# Interface mutations in a minibinder against a Sporosarcina YceI-like protein

The starting design was a helical minibinder of 76 residues, modelled against a lipid/polyisoprenoid-binding YceI-like domain-containing protein from Sporosarcina. All structures and effects described here were computed, and none was measured.

Starting design: SRLERLMDRDLPTLRLVLRWHADDEDFNVEALAEIVERVIAVDSRRMAGRGASPRQRQRLEEMRQMLEMLRRRMQQ

Target, possibly one domain of the protein: MNTWKVDKSASTVGFSVPHMMVSTVTGTFEEFSGELQGNIADLTKTKISFQVIVASIQTKNRDRDLHLCSVDFFDAETFPEMTFSSRAIYNDTDGRYQMSGDLTVKHTTKRAIFCITPQEVTVFGATYFVEGEIKRKDFGLMWNRAIEAGGVMVGEVIDIKMSVVICKGEK

Modelled complex:
Amino acid sequence: MNTWKVDKSASTVGFSVPHMMVSTVTGTFEEFSGELQGNIADLTKTKISFQVIVASIQTKNRDRDLHLCSVDFFDAETFPEMTFSSRAIYNDTDGRYQMSGDLTVKHTTKRAIFCITPQEVTVFGATYFVEGEIKRKDFGLMWNRAIEAGGVMVGEVIDIKMSVVICKGEK
Amino acid sequence: SRLERLMDRDLPTLRLVLRWHADDEDFNVEALAEIVERVIAVDSRRMAGRGASPRQRQRLEEMRQMLEMLRRRMQQ
């Protein structure tokens, strides 16, 4: 069974979340790794793991990045990584997959579902587009300063969009 | 008191929102100005019903200064 590794330099891990009517916070995580064990041409027979370094968050605003790493949100000092481990991957319509697995953010692990769309698959590697939605409160990302007259500051749902390139791993 | 806690929360929160988004390309200055205006109206009404401390008056004045700055930014 082959082991495939994520090519960080060719891949992106992106997210977005609305912030009231004021803006949408859009960003990436710059440091991550992942492995796929099995068949890159048939993900229903594979095991996928993925790790993201929280402190690598980039939203193009240093003060916001520091705040997101603080105890108000990710608490990166205590919880430096977020992790995902697949449980089941099955075919969806139109050549896509649905992947179910365990997502760990901070001290909470919960089932998460991602849609995987293969972009290119060869004997040398593959490229996948990965999409999902995360309810931030499910993972203790609870900080939200409701202004008495203004409502909720940060949206409940975080959109995940990734472009993941894998290549054959070392033995 | 509850009013003091709410007003002590409101101004720092509004400043944080401004810091988070002031440089974003999609920053909706009008939306933030409307939020600040509503907070001022609510806090003013609460102060009128209970009387206002010098601290509460100062915080309200700072929010009004923020609203004025946002309105100037909208009119560039």

Binder helix 1 ran from target loop residues R145, I147 and E148 to a site where binder W20 lay among target H19, V25, R64, H67, L68 and F73. The following binder loop tracked target residues M21 to T24, and helix 2 returned past target M20 to I147, E148 and A149. Each mutant was built on, and compared with, the best design so far, called the template.

## R19Q/D26P/F27Y

Predicted affinity was much lower for R19Q/D26P/F27Y, which could not be placed reliably. In the template, binder R19 made a backbone hydrogen bond to target N61, while loop residue D26 bonded to target S23 and T24 and binder F27 rested against target V22. Proline may have removed the aspartate's bonds and distorted the loop.

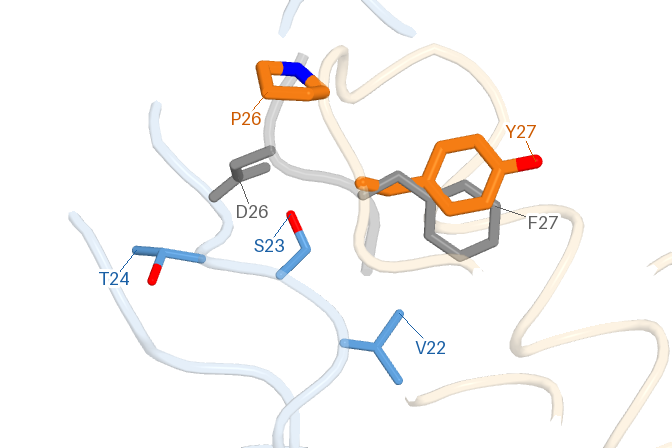
D26P and F27Y overlaid on the template pose near target V22, S23 and T24, with old side chains gray, new ones orange and target residues blue. In every panel, a dashed line is a polar contact in that particular model; a bond that most other predictions lack is treated as absent in the text.

## R19Q/W20Q

R19Q/W20Q left predicted affinity about the same, and the template was retained. Binder Q19 hydrogen-bonded to target D63. Binder Q20 kept the backbone bonds to target N61 and R64 and reached M153, but lost most of the tryptophan's packing. The new contacts may have offset that loss.

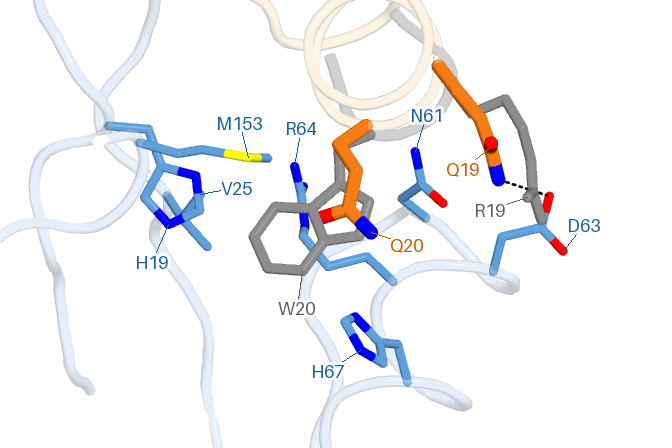
R19Q and W20Q with target H19, V25, N61, D63, R64, H67 and M153.

## N28I/R46N

With N28I/R46N, predicted affinity was far lower and the binding mode uncertain. Binder loop residue N28 had hydrogen-bonded to the backbone of target M21 and V22, and R46 in helix 2 had formed a salt bridge with target E148. Isoleucine lacks the amide and asparagine the charge, so either mutation could have contributed.

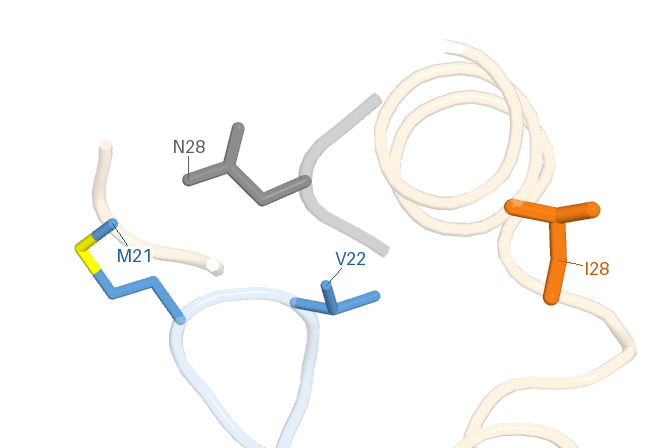
N28I overlaid on the template pose beside target M21 and V22.

## L16I/A31L

The L16I/A31L mutant had lower predicted affinity and no dependable pose. Binder L16 had lain against target H67 and W143, while A31 in helix 2 only grazed target M21. A β-branched isoleucine may have suited helix 1 less well, or the added leucine may have crowded the interface.

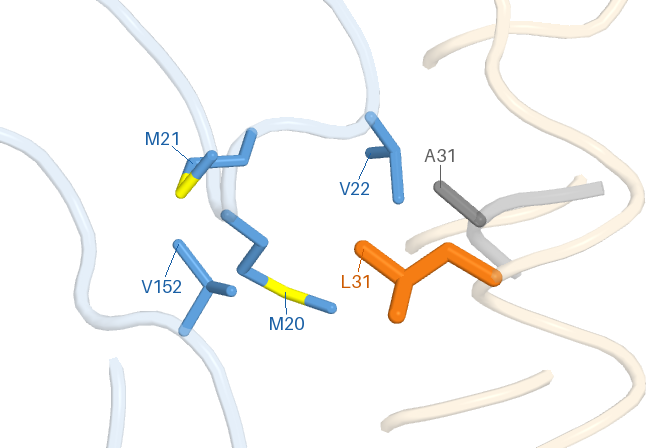
A31L with target M20, M21, V22 and V152.

## N28E/R38E

N28E/R38E gave much lower predicted affinity, and its position on the target was unresolved. Binder N28 and R38 had hydrogen-bonded to the target backbone at M21 and A149, respectively. Glutamate side chains cannot donate to backbone carbonyls, which offered one possible explanation.

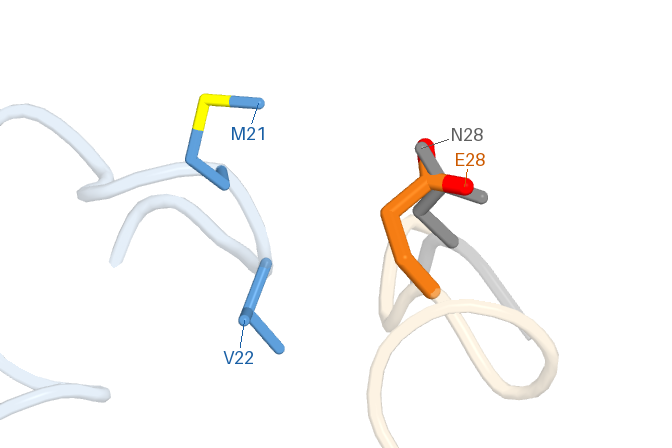
N28E beside target M21 and V22.

## D10Y/R19F/D26E/R38F

For D10Y/R19F/D26E/R38F, predicted affinity was far lower, with no trustworthy complex. Binder D10 had only skimmed target I147 and E148, and the bond from binder R19 had involved backbone. Phenylalanine could not reproduce binder R38's bond to target A149, and the longer E26 may have misaligned the loop at target S23 and T24. These effects could not be separated.

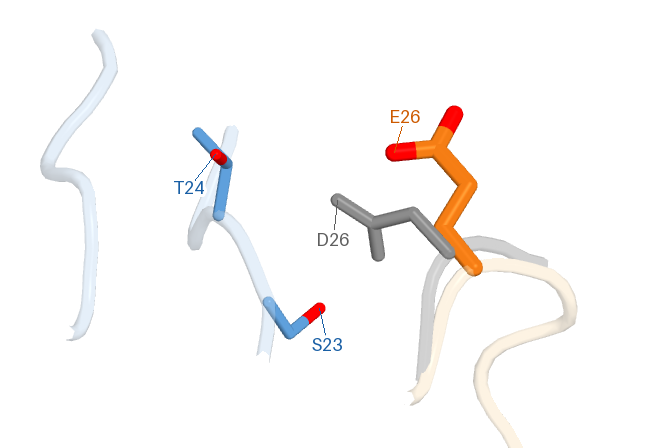
D26E beside target S23 and T24.

## R9N/P12S/V39T

Predicted affinity was higher for R9N/P12S/V39T, which became the template. Binder position 9 exchanged a salt bridge with target E148 for a hydrogen bond to the backbone of target A146. Binder S12 bonded to target R145, where proline had made no lasting contact, while binder T39 loosened its hold on target I147. The new bonds and the removal of a proline from helix 1 plausibly helped, although no mutation was tested alone.

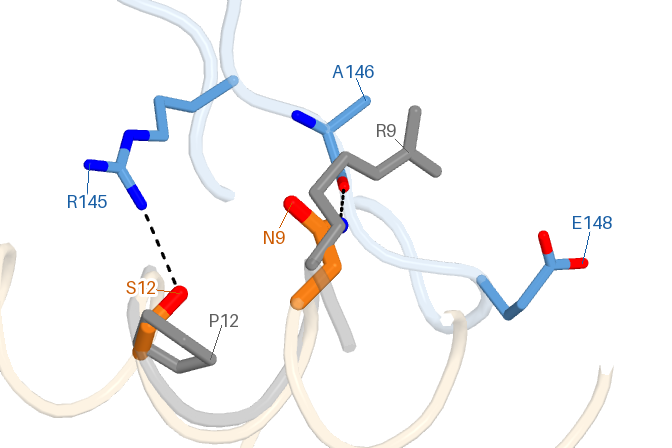
R9N and P12S with target R145, A146 and E148.

## L16A/L32F/R38L

L16A/L32F/R38L lowered predicted affinity. Binder L16 had engaged target H67, W143 and R145, whereas alanine scarcely reached R145. In helix 2, F32 gained packing against target V22 and L38 against target A149. This apparently did not compensate for the shortened side chain and losses elsewhere, including binder W20's contact with target F73.

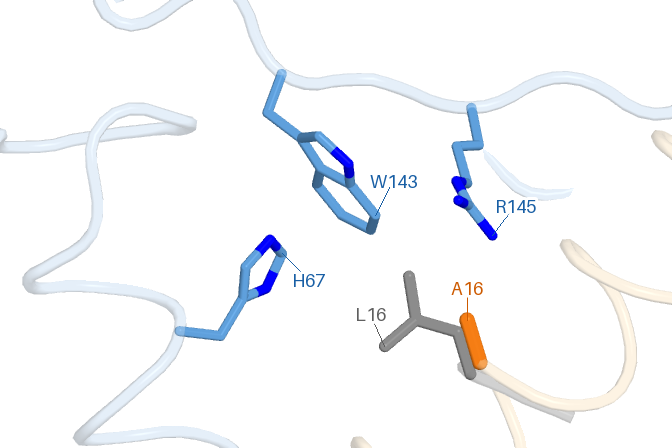
L16A with target H67, W143 and R145.

## D26I/R38W

The D26I/R38W mutant showed much lower predicted affinity and no well-defined placement. Isoleucine could not supply binder D26's hydrogen bonds to target S23 and T24. Binder R38 had only brushed target A149 and G150 in this template, and a rigid indole may have fitted poorly there.

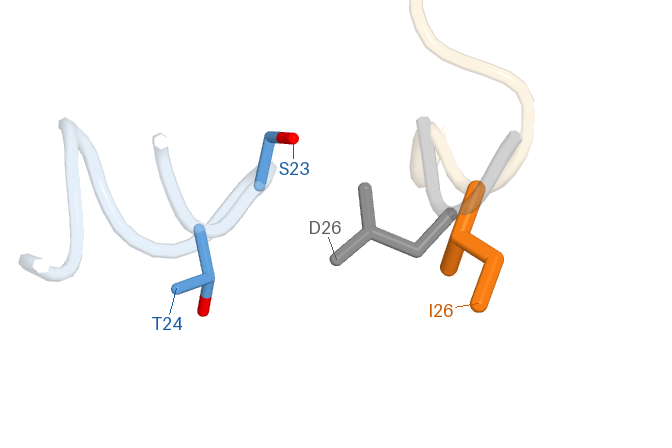
D26I beside target S23 and T24.

## L6T/D10Y

Predicted affinity was lower with L6T/D10Y. Binder Y10 lay against target I147 and E148 and hydrogen-bonded to the latter, but binder T6 lost the leucine's contact with that glutamate. The bond from binder N9 to target A146 also disappeared, and these losses may have outweighed the tyrosine's gains.

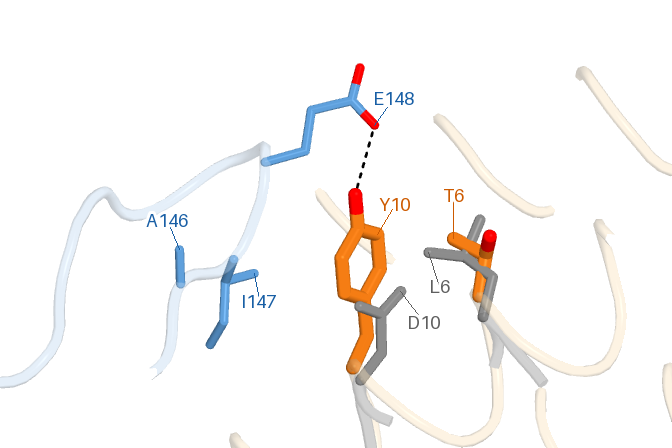
L6T and D10Y with target A146, I147 and E148.

## N9R/L16Y

N9R/L16Y made predicted affinity much lower and left the pose in doubt. The first mutation replaced the asparagine bonded to target A146, and the second enlarged a side chain facing target H67, W143 and R145. Because the starting design had accommodated R9, crowding by tyrosine seemed the likelier source of the uncertain pose.

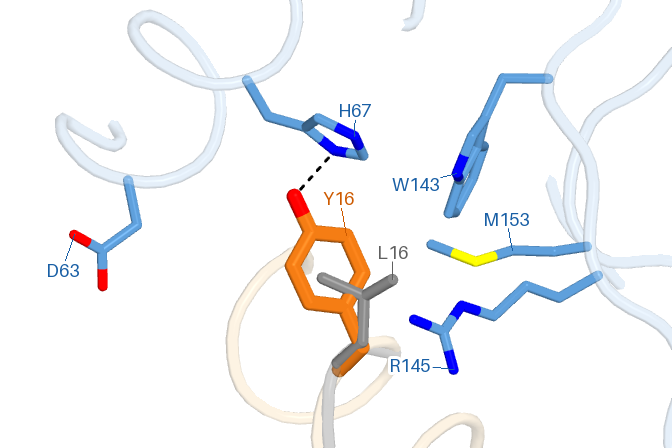
L16Y with target D63, H67, W143, R145 and M153.

## T13D/H21L

With T13D/H21L, predicted affinity was far lower and no reliable arrangement emerged. Binder T13 had bonded to target R145 and touched I147, while binder H21 had bonded to target H19. Aspartate may have been costly in a helix beside a nonpolar side chain, and leucine could not keep the histidine's hydrogen bond.

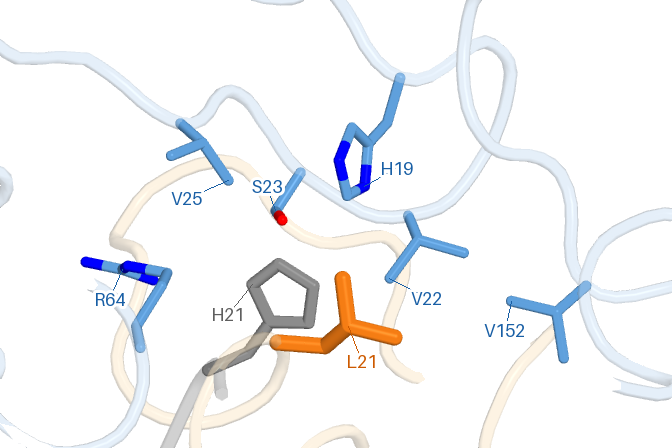
H21L with target H19, V22, S23, V25, R64 and V152.

## V42I/D43Y

V42I/D43Y had higher predicted affinity and was carried forward. In helix 2, I42 fitted against target E148 and A149, where valine had made only glancing contact with E148. Binder Y43 lightly touched the same glutamate. Closer packing and the removal of a nearby negative charge may both have helped.

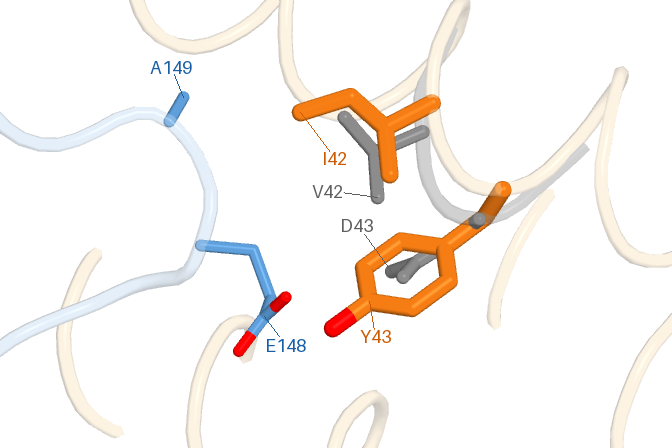
V42I and D43Y with target E148 and A149.

## V17S/H21T/I40V/E62R

Predicted affinity was higher with V17S/H21T/I40V/E62R, making it the new template. Binder S17 gave up nonpolar contacts with target V22 and V152 for a hydrogen bond to target H19. Binder T21 stayed against that histidine but lost H21's hydrogen bonds, and binder T13 and L16 gained contact with target M153. The smaller side chains may have let helix 1 settle differently. Binder V40 and R62, in helices 2 and 3, had no persistent target contacts to explain any contribution.

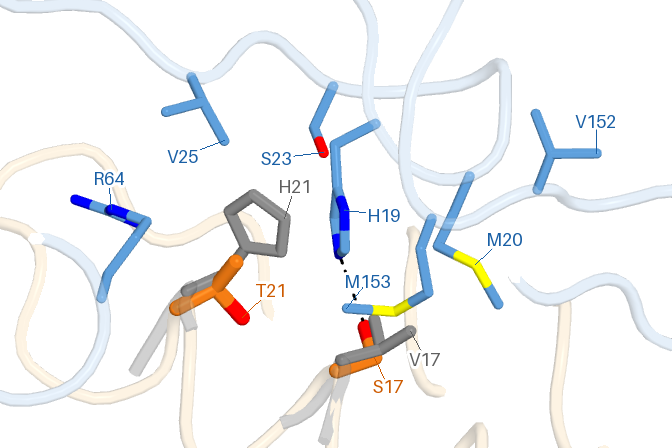
V17S and H21T with target H19, M20, S23, V25, R64, V152 and M153.

## L6A/A31T/I42S

L6A/A31T/I42S led to much lower predicted affinity. Binder T31 added contact with target M21, but binder A6 and S42 largely withdrew from target E148, and binder Y43 and R46 lost their packing there too. Thinning the side chains around this glutamate probably drove the decline.

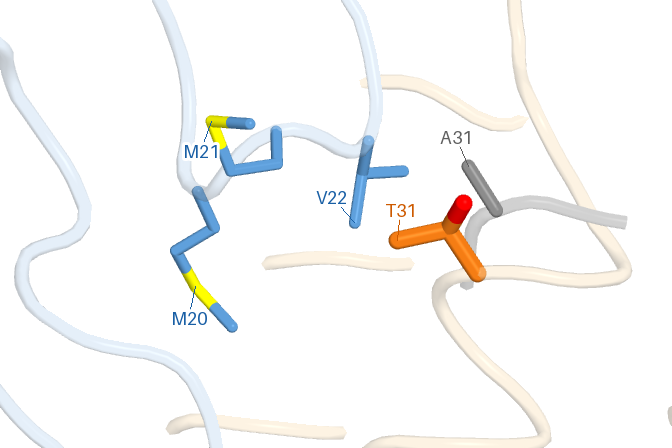
A31T with target M20, M21 and V22.

## L6M/L16Q/I35R

For L6M/L16Q/I35R, predicted affinity was lower. Binder M6 and Q16 kept their predecessors' partners, and Q16 added a hydrogen bond to target R145. Binder R35 left target M20 and V22 for I147 and the backbone of G150. The new bonds may not have repaid the loss of that nonpolar patch, or of packing by binder Y43 and R46 against target E148.

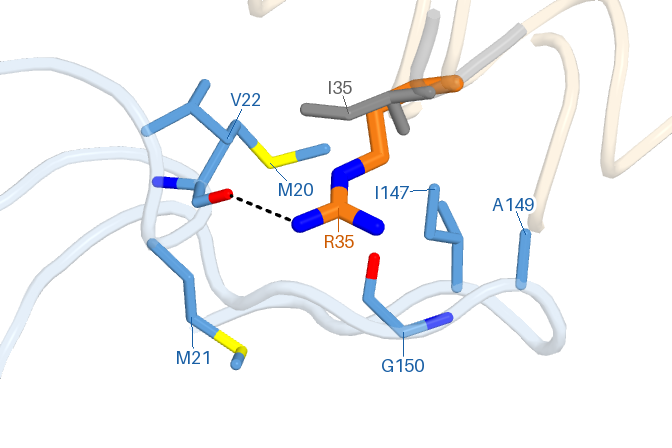
I35R with target M20, M21, V22, I147, A149 and G150.

## D24S/T39I

The D24S/T39I mutant had far lower predicted affinity. Binder I39 sat more closely against target I147 and A149, but serine in the binder loop lost D24's salt bridge to target R64. That loss was the more evident explanation, although an effect of the bulkier I39 could not be excluded.

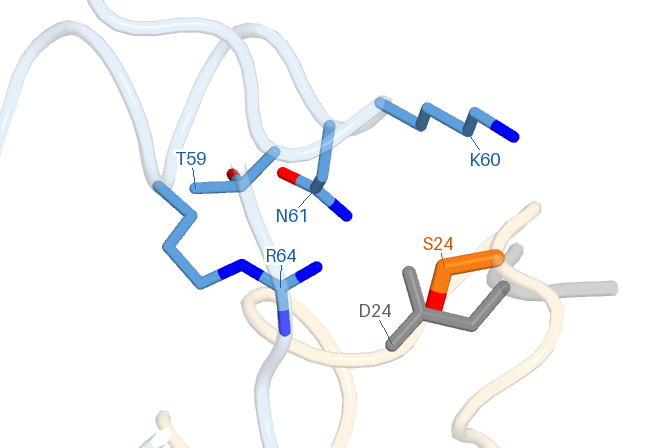
D24S with target T59, K60, N61 and R64.

## R9N/P12S/V17S/H21T/V39T/I40V/V42I/D43Y/E62R

The best design overall carried these mutations. Its predicted affinity was much higher than that of the starting design, and its interface was modelled with confidence.

Final design: SRLERLMDNDLSTLRLSLRWTADDEDFNVEALAEIVERTVAIYSRRMAGRGASPRQRQRLERMRQMLEMLRRRMQQ

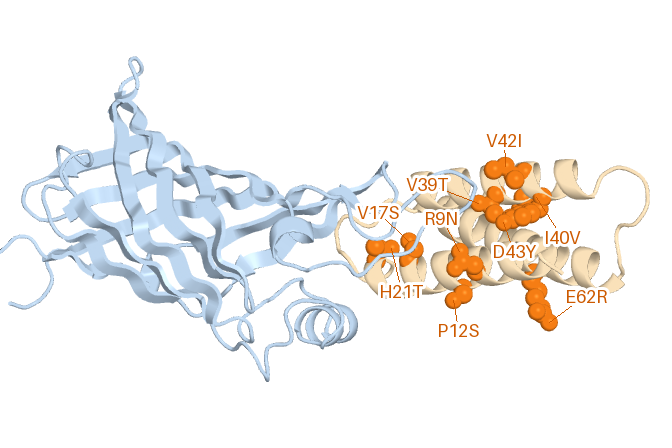
The final complex, with the target pale blue, the binder pale orange and side chains differing from the start as orange spheres.

The predictions favored a binder that engaged the target loop from R145 to A149 with two helices. Short polar side chains at binder positions 9 and 12 supplied hydrogen bonds, while binder L6, D10, I42, Y43 and R46 surrounded target E148. Leucine was preferred at binder position 16, against target W143 and M153, as were small hydroxyl residues at 17 and 21, beside target H19. Binder D24 supplied an acidic partner for target R64, and binder I35 covered target M20 and V22. Binder W20 packed broadly, although glutamine was tolerated there alongside R19Q.

The predictions disfavored mutants that shrank binder positions 6 or 42, replaced L16, put a charge at 35 or removed the one at 24. Mutants altering binder D26, N28 or R38 also fared poorly on earlier templates, though these residues were not among the final contacts. Because every mutant combined several mutations, each positional preference remained an inference.